Sequence changes in a computed minibinder against the transcriptional regulator MntR

The target is the transcriptional regulator MntR from a bacterium of the PVC group, possibly a single domain of it, with this sequence: MGGKRQLSASLEDYLEAIYVIIQDKDVARPKDVAQHLDVAASSVTNALQGLVKRGLVNHAPYDSIALTERGEELAVGVLHRHQVLTRFFTDVLSVDADAAARCACKMEHAVCDVVLNRLVDYAKFVKHSRPAGVRWVEGTGFVADEHLSEGGANA
The binder is an 87-residue minibinder, and its starting sequence is: MSVLSKLMAENPEWVAGLSPESRENVTLLARAMDDPAAYSLAELETAIAVYQAVKADLPADMREDVLFNAMLNREKRKLRAYVEANR

The predicted pose of the binder on its target:
């Protein structure tokens, strides 16, 4: 784990937003970012200045925003961490999608690579070891579904 | 070999389940990404034009996979840059 974060959580949210908007609409503009993040236009202007200074975005024609190669790498990293966490919470922990997404949004800026990689590997392990599934049952805890495996009566 | 070509090779049942039109689109885009020089600029522009339809036809688990889609988008941008450089 690194000692200091290179980019603030706020700027990571802006990079992620820019990436997602470009994936969806082929072009990102400051007003799209403001709408996506539900922030004031002045906040977007300030964040873009910081991202430009760091070499993570450039201004492009027609008031659009382009990610540099480094900016895209960072944005993809944040989005990947979000996806890993969200899927772990829903698929392994049986947490509802809304709570999973909210927790993932807060944790994605802090989770270190070793933990993230172990979450991925553990999710694969659970899926492989329990192909019929695992579910959380109120009052009991986690229960493995056994009736789809061969020979398992009364599982 | 492009990420799309690798996905096709690793998922033959997915490829077999595509409509003829979807299979043509996926194949054209994958081959154009593998070797743009083997195609005319018009064919490459057609390949780029079907990108969104190809994304919609991806297997369900890949349709929203962050790392796969990032690599696929990079390959699309390389293809577009090739076309512009040879226009």
């Amino acid at each position: 784990m690194g000692g200091k974060r290179q980019l603030s959580a706020s700027l990571e949210d802006y990079l992620e937003a820019i990436y997602v908007i470009i994936q969806d609409k082929d072009v990102a503009r400051p007003k799209d970012v403001a709408q996506h993040l539900d922030v004031a236009a002045s906040s977007v202007t300030n964040a873009l200045q910081g991202l430009v200074k760091r070499g993570l975005v450039n201004h492009a024609p027609y008031d659009s925003i382009a990610l540099t190669e480094r900016g895209e790498e960072l944005a993809v990293g944040v989005l990947h961490r979000h996806q890993v966490l969200t899927r772990f919470f829903t698929d392994v922990l049986s947490v509802d999608a809304d709570a999973a997404a909210r927790c993932a949004c807060k944790m994605e800026h802090a989770v270190c690579d070793v933990v993230l990689n172990r979450l991925v590997d553990y999710a694969k392990f659970v899926k492989h070891s329990r192909p019929a599934g695992v579910r959380w049952v109120e009052g009991t805890g986690f229960v493995a579904d056994e009736h789809l495996s061969e020979g398992g009566a009364n599982a | 070999m492009s990420v799309l070509s690798k996905l096709m090779a690793e998922n033959p049942e997915w490829v077999a389940g595509l409509s003829p039109e979807s299979r043509e689109n996926v194949t054209l885009l994958a081959r154009a990404m593998d070797d743009p020089a083997a195609y005319s600029l018009a064919e490459l522009e057609t390949a780029i034009a079907v990108y969104q339809a190809v994304k919609a036809d991806l297997p369900a688990d890949m349709r929203e996979d962050v790392l796969f889609n990032a690599m696929l988008n990079r390959e699309k941008r390389k293809l577009r840059a090739y076309v512009e450089a040879n226009r």
Every structure and every effect on binding reported here is computed; none has been measured.

The first variant carries Asn73Phe, on the binder's fifth helix. Per the model, Asn73Phe probably enhances recognition of the target. In the starting design, Asn73 makes only marginal contact with the target's Gln23 and Glu72. Phe73 lies against the target's Ile22, Gln23 and Glu72. A likely reason is that the large aromatic ring buries more surface than the small polar side chain, notably against Ile22. The substitution is kept, and this variant becomes the working design.

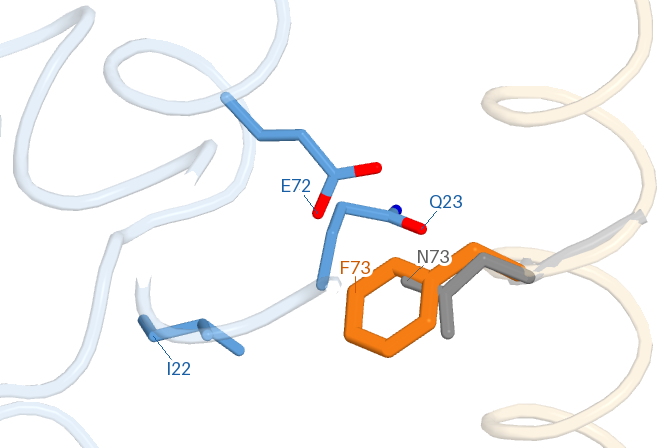
Close-up of Asn73Phe, with the old side chain in gray, the new one in orange and the target's Ile22, Gln23 and Glu72 in blue. The close-ups each come from a single predicted structure, whose polar contacts are dashed; only those that persist from model to model count as bonds in the text.

The next variant combines Leu58Phe, in a loop of the binder, with Glu84Arg, near the end of the fifth helix. For Leu58Phe and Glu84Arg together, predicted binding to the target is steady. Neither position has a lasting contact with the target, before or after the change. Although one substitution adds an aromatic ring and the other reverses a charge, both probably act too far from the interface to matter. The working design stays as it is.

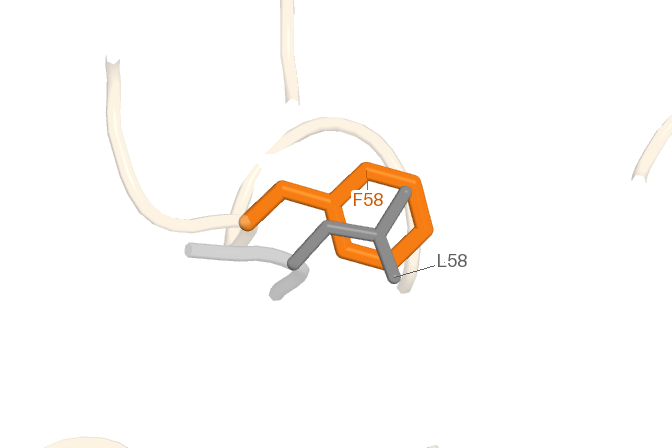
Close-up of Leu58Phe, with no target residue close enough to be drawn.

Asn69Gln and Tyr82Phe come next, both on the binder's fifth helix. With this pair, the binder may well bind the target far less avidly. In the working design, Asn69 has a slight contact with the target's Gln23, while Tyr82 has no lasting contact. The model does not settle on a reliable placement for the variant, so its new contacts cannot be described. The old contacts do not explain so large a loss, and the pair does not show which substitution is responsible. Neither is carried forward.

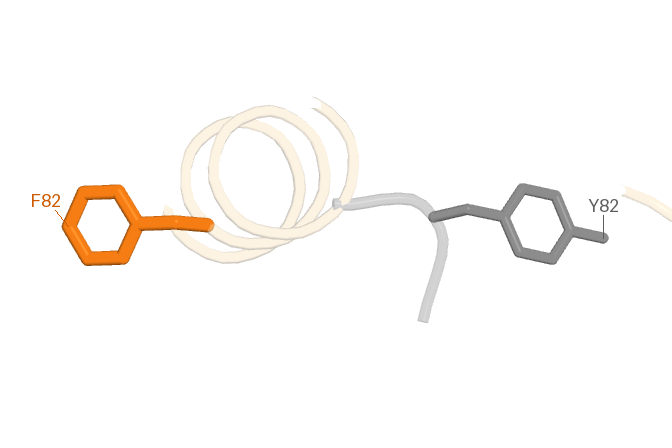
Close-up of Tyr82Phe, with the variant laid onto the earlier design's pose and no target residue close enough to be drawn.

The next variant joins Gln52Asp, on the binder's fourth helix, to Phe73Arg, on the fifth. With both in place, the overall complex seems more loosely bound, according to the prediction. Gln52 has marginal contacts with the target's Gln23 and Asp26, and Asp52 has none that last. Arg73 still lies against Gln23 but gives up the contacts that Phe73 makes with Ile22 and Glu72. Elsewhere, the binder's Asp65 gains a salt bridge with the target's Arg87, which evidently does not compensate. Losing the aromatic ring may contribute, though the two substitutions are not separated. The working design keeps Gln52 and Phe73.

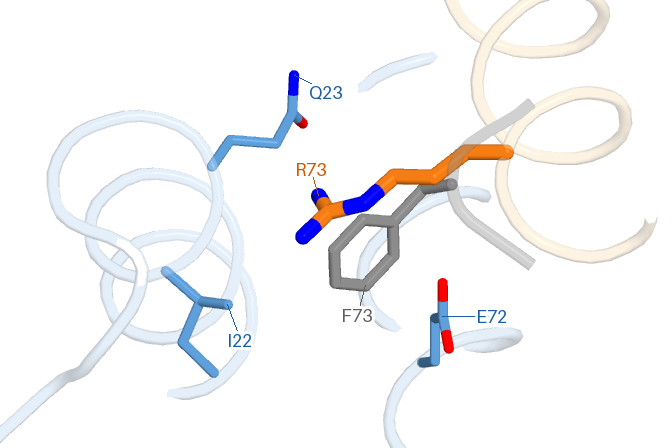
Close-up of Phe73Arg, with the target's Ile22, Gln23 and Glu72 drawn.

Phe73Arg appears again, this time with Ala30Ser on the binder's third helix. In the Ala30Ser and Phe73Arg variant, the computed bond with the target is weaker than in the working design. Position 30 has no lasting contact with the target in either form. Arg73 now forms a salt bridge with the target's Glu72, but the contacts of Phe73 with Ile22 and Gln23 are gone. The new pairing of opposite charges probably does not make up for the lost aromatic surface. Neither substitution is kept.

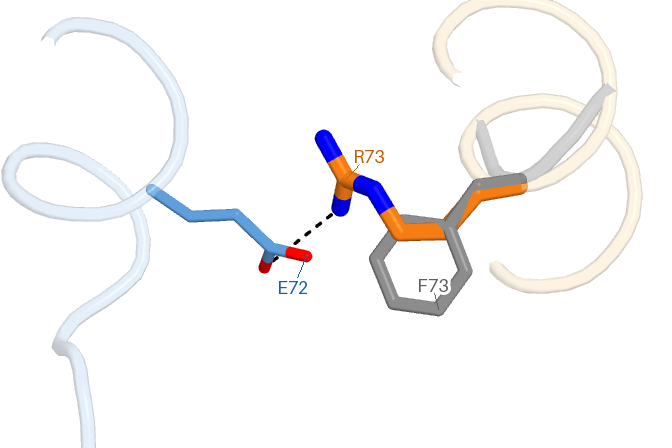
Close-up of Phe73Arg, with the old binder laid onto the new pose and the target's Glu72 drawn.

The next variant carries Lys55Arg, on the binder's fourth helix, and Glu64Asp, in the loop before the fifth. What this pair does to binding is strengthen it, by the model's estimate. Lys55 has only a slight contact with the target's Gln23. The side chain of Arg55 lies against Gln23, hydrogen-bonds to its backbone and forms a salt bridge with the target's Asp24. The side chain of Gln52 gains hydrogen bonds to the backbones of Gln23 and Asp24, and the backbone of Asn69 gains one to Gln23. At position 64, the binder's backbone hydrogen bond to the target's Gln83 is present before and after. The new contacts gather around Arg55, whose positive charge suits Asp24, but the gain belongs to the pair. Both substitutions enter the working design.

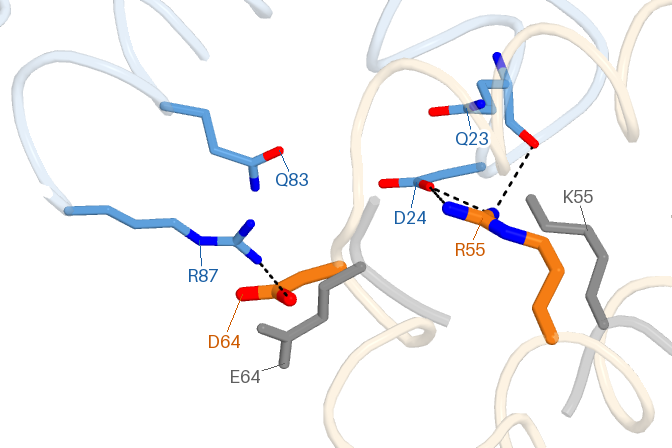
Close-up of Lys55Arg and Glu64Asp, with the target's Gln23, Asp24, Gln83 and Arg87 drawn.

Arg55Leu and Asn69Tyr are then made together, on the fourth and fifth helices of the binder. Per the model, the two substitutions probably impair recognition of the target, and severely. Leu55 has no lasting contact with the target, so the salt bridge to Asp24 and the contacts with Gln23 disappear. Tyr69 touches the target's Tyr19 and Gln23 only lightly, in place of the backbone hydrogen bond that Asn69 makes to Gln23. Gln52 also loses its hydrogen bond to the backbone of Gln23. An uncharged leucine cannot pair with Asp24, which probably accounts for part of the loss; the share due to Tyr69 is not isolated here. The working design is unchanged.

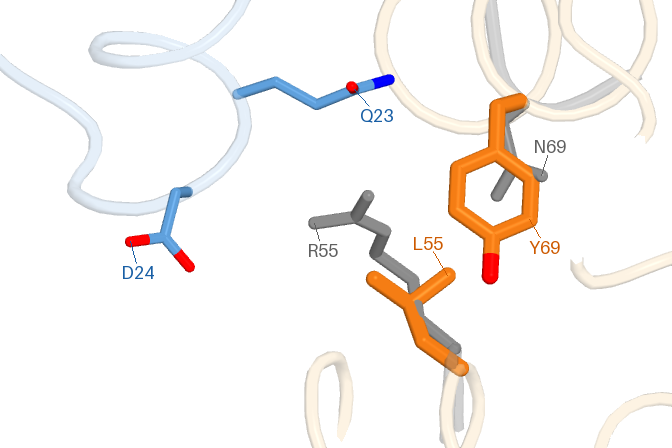
Close-up of Arg55Leu and Asn69Tyr, with the target's Gln23 and Asp24 drawn.

Asp64Leu is tested alone, in the loop ahead of the binder's fifth helix. For Asp64Leu, predicted binding to the target is lower. The backbone hydrogen bond from position 64 to the target's Gln83 survives the change, so the listed contacts do not explain the result. What does change is the side chain, from negatively charged to greasy, and that may be a poor trade in this loop. Asp64 stays in the working design.

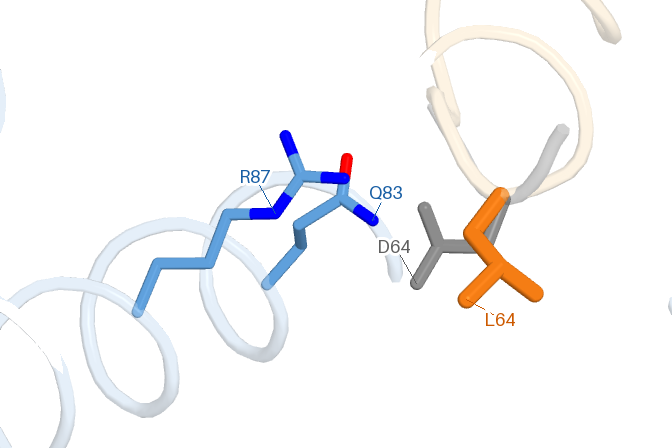
Close-up of Asp64Leu, with the target's Gln83 and Arg87 drawn.

The next variant holds Asp65Thr, in the same loop, and Val66His, at the start of the binder's fifth helix. With these two substitutions, the binder may well bind the target far less avidly. In the working design, Asp65 forms a salt bridge with the target's Arg87. Val66 nestles against the target's Leu79, His80 and Gln83, and its backbone hydrogen-bonds to Gln83. The variant has no dependable modelled placement, so the fate of these contacts is unknown. Threonine has no charge to offer Arg87, and histidine is more polar than valine; either could contribute, but the test does not separate them. Asp65 and Val66 are retained.

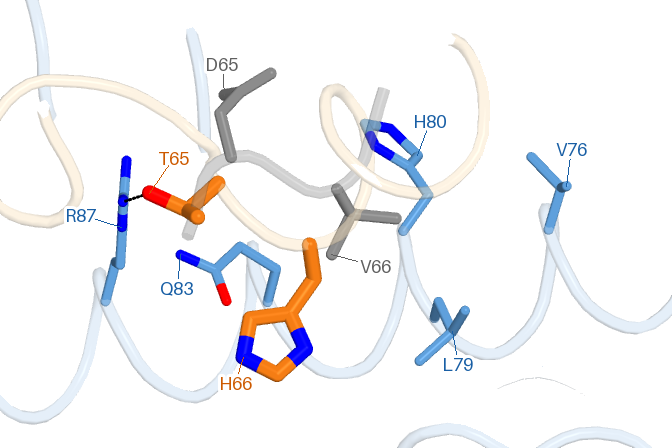
Close-up of Val66His and Asp65Thr, with the target's Val76, Leu79, His80, Gln83 and Arg87 drawn.

Phe73Leu returns to the binder's fifth helix as a single substitution. With Phe73Leu, the overall complex seems much more loosely bound in the prediction. Phe73 in the working design rests against the target's Tyr19, Ile22 and Gln23. The model gives no trustworthy placement for the leucine variant, so its contacts cannot be compared. Since leucine is also hydrophobic, the result suggests that greasiness alone is not enough here and that the larger aromatic ring matters. Phe73 remains in the working design.

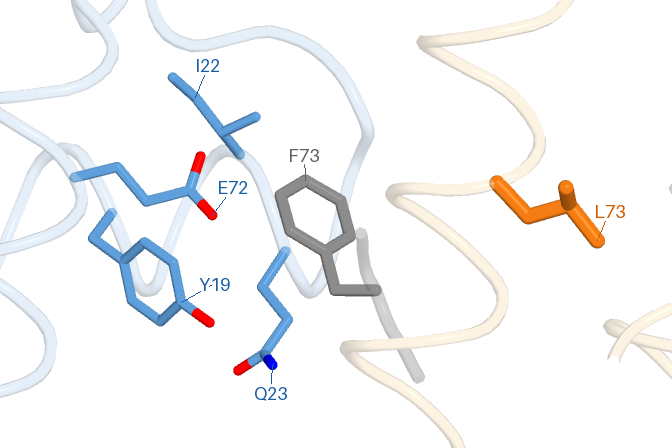
Close-up of Phe73Leu, with the variant laid onto the earlier design's pose and the target's Tyr19, Ile22, Gln23 and Glu72 drawn.

Arg55His, on the fourth helix, is paired with Lys76Leu, on the fifth. In the Arg55His and Lys76Leu variant, the computed bond with the target is much weaker than in the working design. His55 and Leu76 have no lasting contacts with the target. The salt bridges from Arg55 to Asp24 and from Lys76 to Asp26 are therefore lost, along with the hydrogen bonds that Gln52 and Asn69 make to this stretch of the target. The binder's Arg80 picks up a salt bridge with Asp26, apparently without making good the damage. Removing positive charge opposite two acidic target residues is a plausible cause, though the substitutions are not tested apart. Neither is adopted.

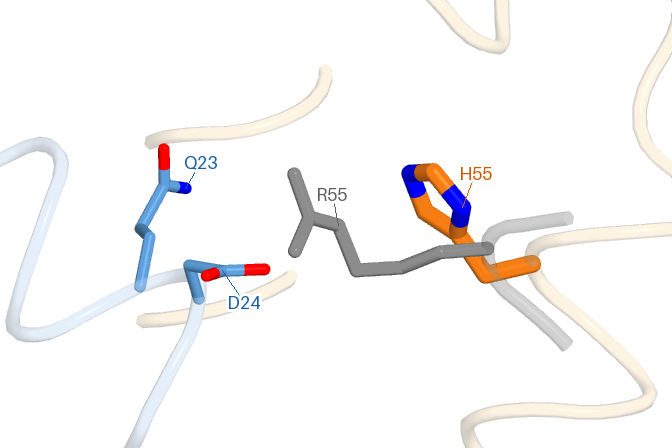
Close-up of Arg55His, with the target's Gln23 and Asp24 drawn.

The next variant brings together Asp65Glu, in the loop, and Phe73Ala, on the binder's fifth helix. What this pair does to binding is weaken it greatly, as far as the model can tell. In the working design, Asp65 pairs with the target's Arg87, and Phe73 covers Tyr19, Ile22 and Gln23. No reliable placement emerges for the variant, so its contacts remain undefined. Glutamate keeps the negative charge at position 65, whereas alanine removes nearly all of the side chain at 73. The loss of the ring is the likelier cause, but that is not isolated. The working design keeps both original residues.

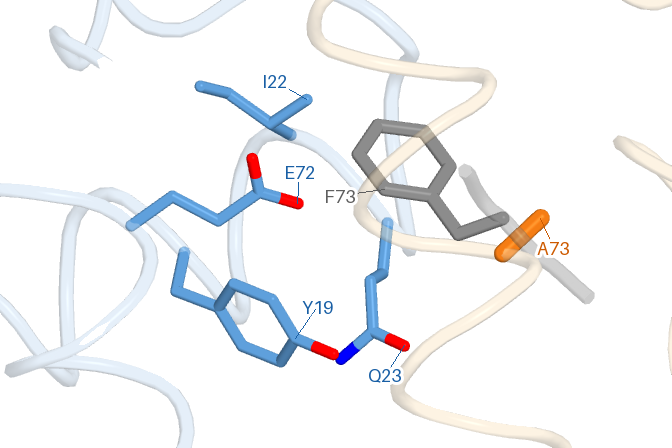
Close-up of Phe73Ala, with the target's Tyr19, Ile22, Gln23 and Glu72 drawn.

Arg55Leu is now made alone, on the binder's fourth helix. Per the model, Arg55Leu probably impairs recognition of the target. Leu55 loses the salt bridge with Asp24 and the contacts with Gln23, and the backbone hydrogen bond from Asn69 to Gln23 goes too. With no second substitution present, the loss can be assigned to position 55, where a charged side chain probably suits Asp24 better than a greasy one. The fall is smaller than when Asn69Tyr accompanies it, which hints that Tyr69 adds harm of its own. Arg55 stays.

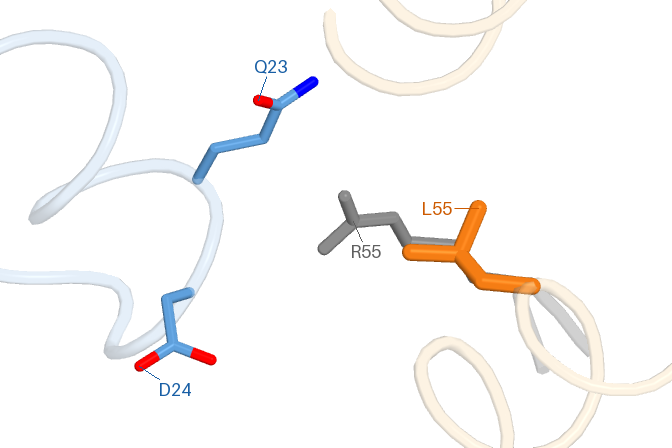
Close-up of Arg55Leu, with the target's Gln23 and Asp24 drawn.

Arg74Lys and Arg77Lys are made together on the binder's fifth helix. For the two substitutions combined, predicted binding to the target is higher. Both arginines form salt bridges with the target's Glu72. Lys77 keeps that salt bridge, while Lys74 sits against Glu72 without a listed one. The positive charge facing Glu72 is preserved, but the contacts do not explain why lysine should do better, nor which substitution matters more. Both are carried forward in the new working design.

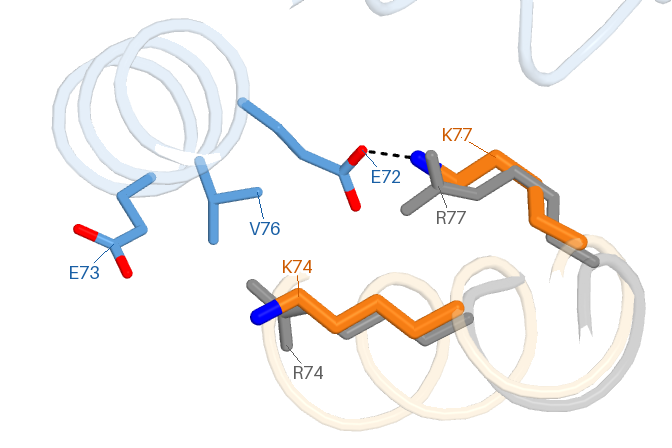
Close-up of Arg74Lys and Arg77Lys, with the target's Glu72, Glu73 and Val76 drawn.

Glu75Ala changes a neighboring position on the binder's fifth helix. With Glu75Ala, the binder may well bind the target just as before. Neither Glu75 nor Ala75 has a lasting contact with the target, so removing this negative charge probably costs the interface nothing. The working design keeps Glu75.

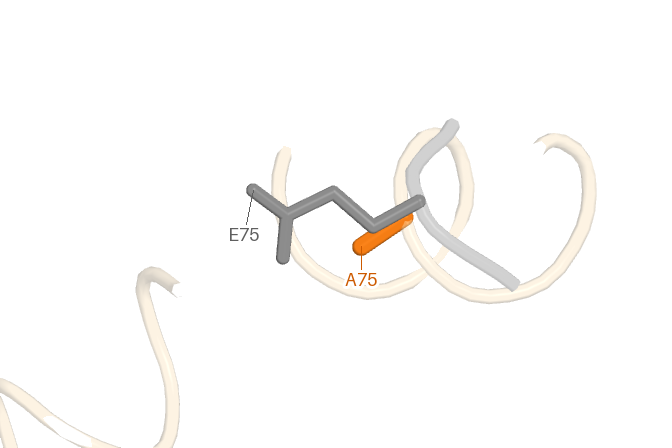
Close-up of Glu75Ala, with no target residue close enough to be drawn.

Met33Leu lies on the binder's third helix. With Met33Leu, the overall complex seems just as tightly bound in the model. The position has no lasting contact with the target in either form, and the exchange swaps one hydrophobic side chain for another, so little change is expected. Met33 is retained.

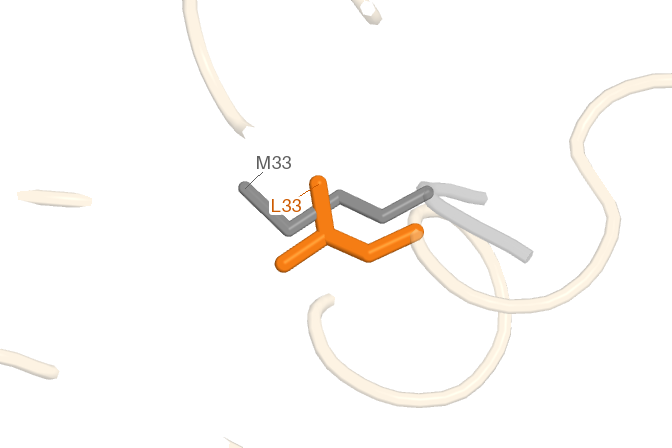
Close-up of Met33Leu, with no target residue close enough to be drawn.

Leu44Gln, on the binder's fourth helix, is combined with Met62Lys, in a loop. In the Leu44Gln and Met62Lys variant, the computed bond with the target is as strong as in the working design. Both substitutions replace a hydrophobic side chain with a polar or charged one, and neither position has a lasting contact with the target before or after. Their distance from the interface probably explains the result. Neither is adopted.

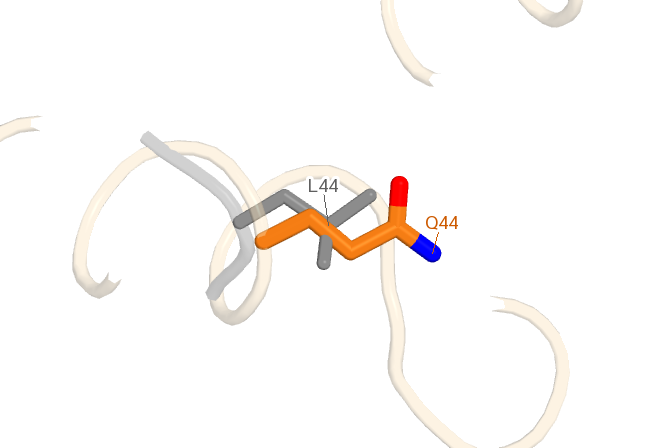
Close-up of Leu44Gln, with no target residue close enough to be drawn.

The best design overall is therefore the one with Asn73Phe, Lys55Arg, Glu64Asp, Arg74Lys and Arg77Lys, and its predicted binding is far better than that of the starting design. Its sequence is: MSVLSKLMAENPEWVAGLSPESRENVTLLARAMDDPAAYSLAELETAIAVYQAVRADLPADMRDDVLFNAMLFKEKKKLRAYVEANR

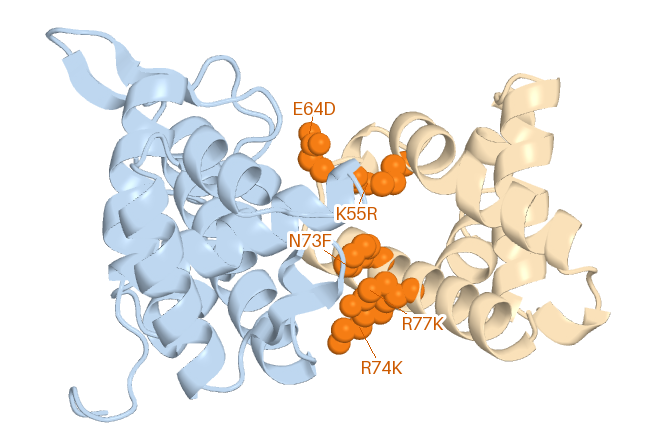
The whole final complex, with the target in pale blue, the binder in pale orange and the side chains that differ from the start shown as orange spheres.

Taken together, the predictions favor a binder that presents a hydrophobic, partly aromatic surface flanked by positive charge. Position 73 calls for phenylalanine, set against the target's Tyr19, Ile22 and Gln23. Leucine alone fares far worse there, and arginine and alanine do poorly in combinations. Val66, Leu67 and Ala70 supply smaller hydrophobic contacts with the target's Leu79, His80, Gln83 and Val76; of these, only Val66 is varied, and only alongside another change.

The acidic residues of the target favor positive side chains opposite them. Arg55 serves Asp24, Lys76 serves Asp26, and Lys74 and Lys77 face Glu72. The evidence is clearest at position 55, where leucine alone weakens predicted binding; the preference for lysine at 74 and 77 rests on a paired change. Gln52 adds side-chain hydrogen bonds to the backbones of Gln23 and Asp24, so a polar side chain able to form them is a sensible choice.

In the loop, aspartate is favored over leucine at position 64, though the contacts do not say why. An acidic residue at 65 is a reasonable match for Arg87, but its value is never isolated. Asn69 is best left alone, since both replacements tried there come with large predicted losses, albeit in company. The main things to avoid are shrinking the ring at 73, even to another hydrophobic residue, and removing the positive charge at 55. Changes at positions 33, 44, 58, 62, 75 and 84, away from the interface, leave predicted binding about the same.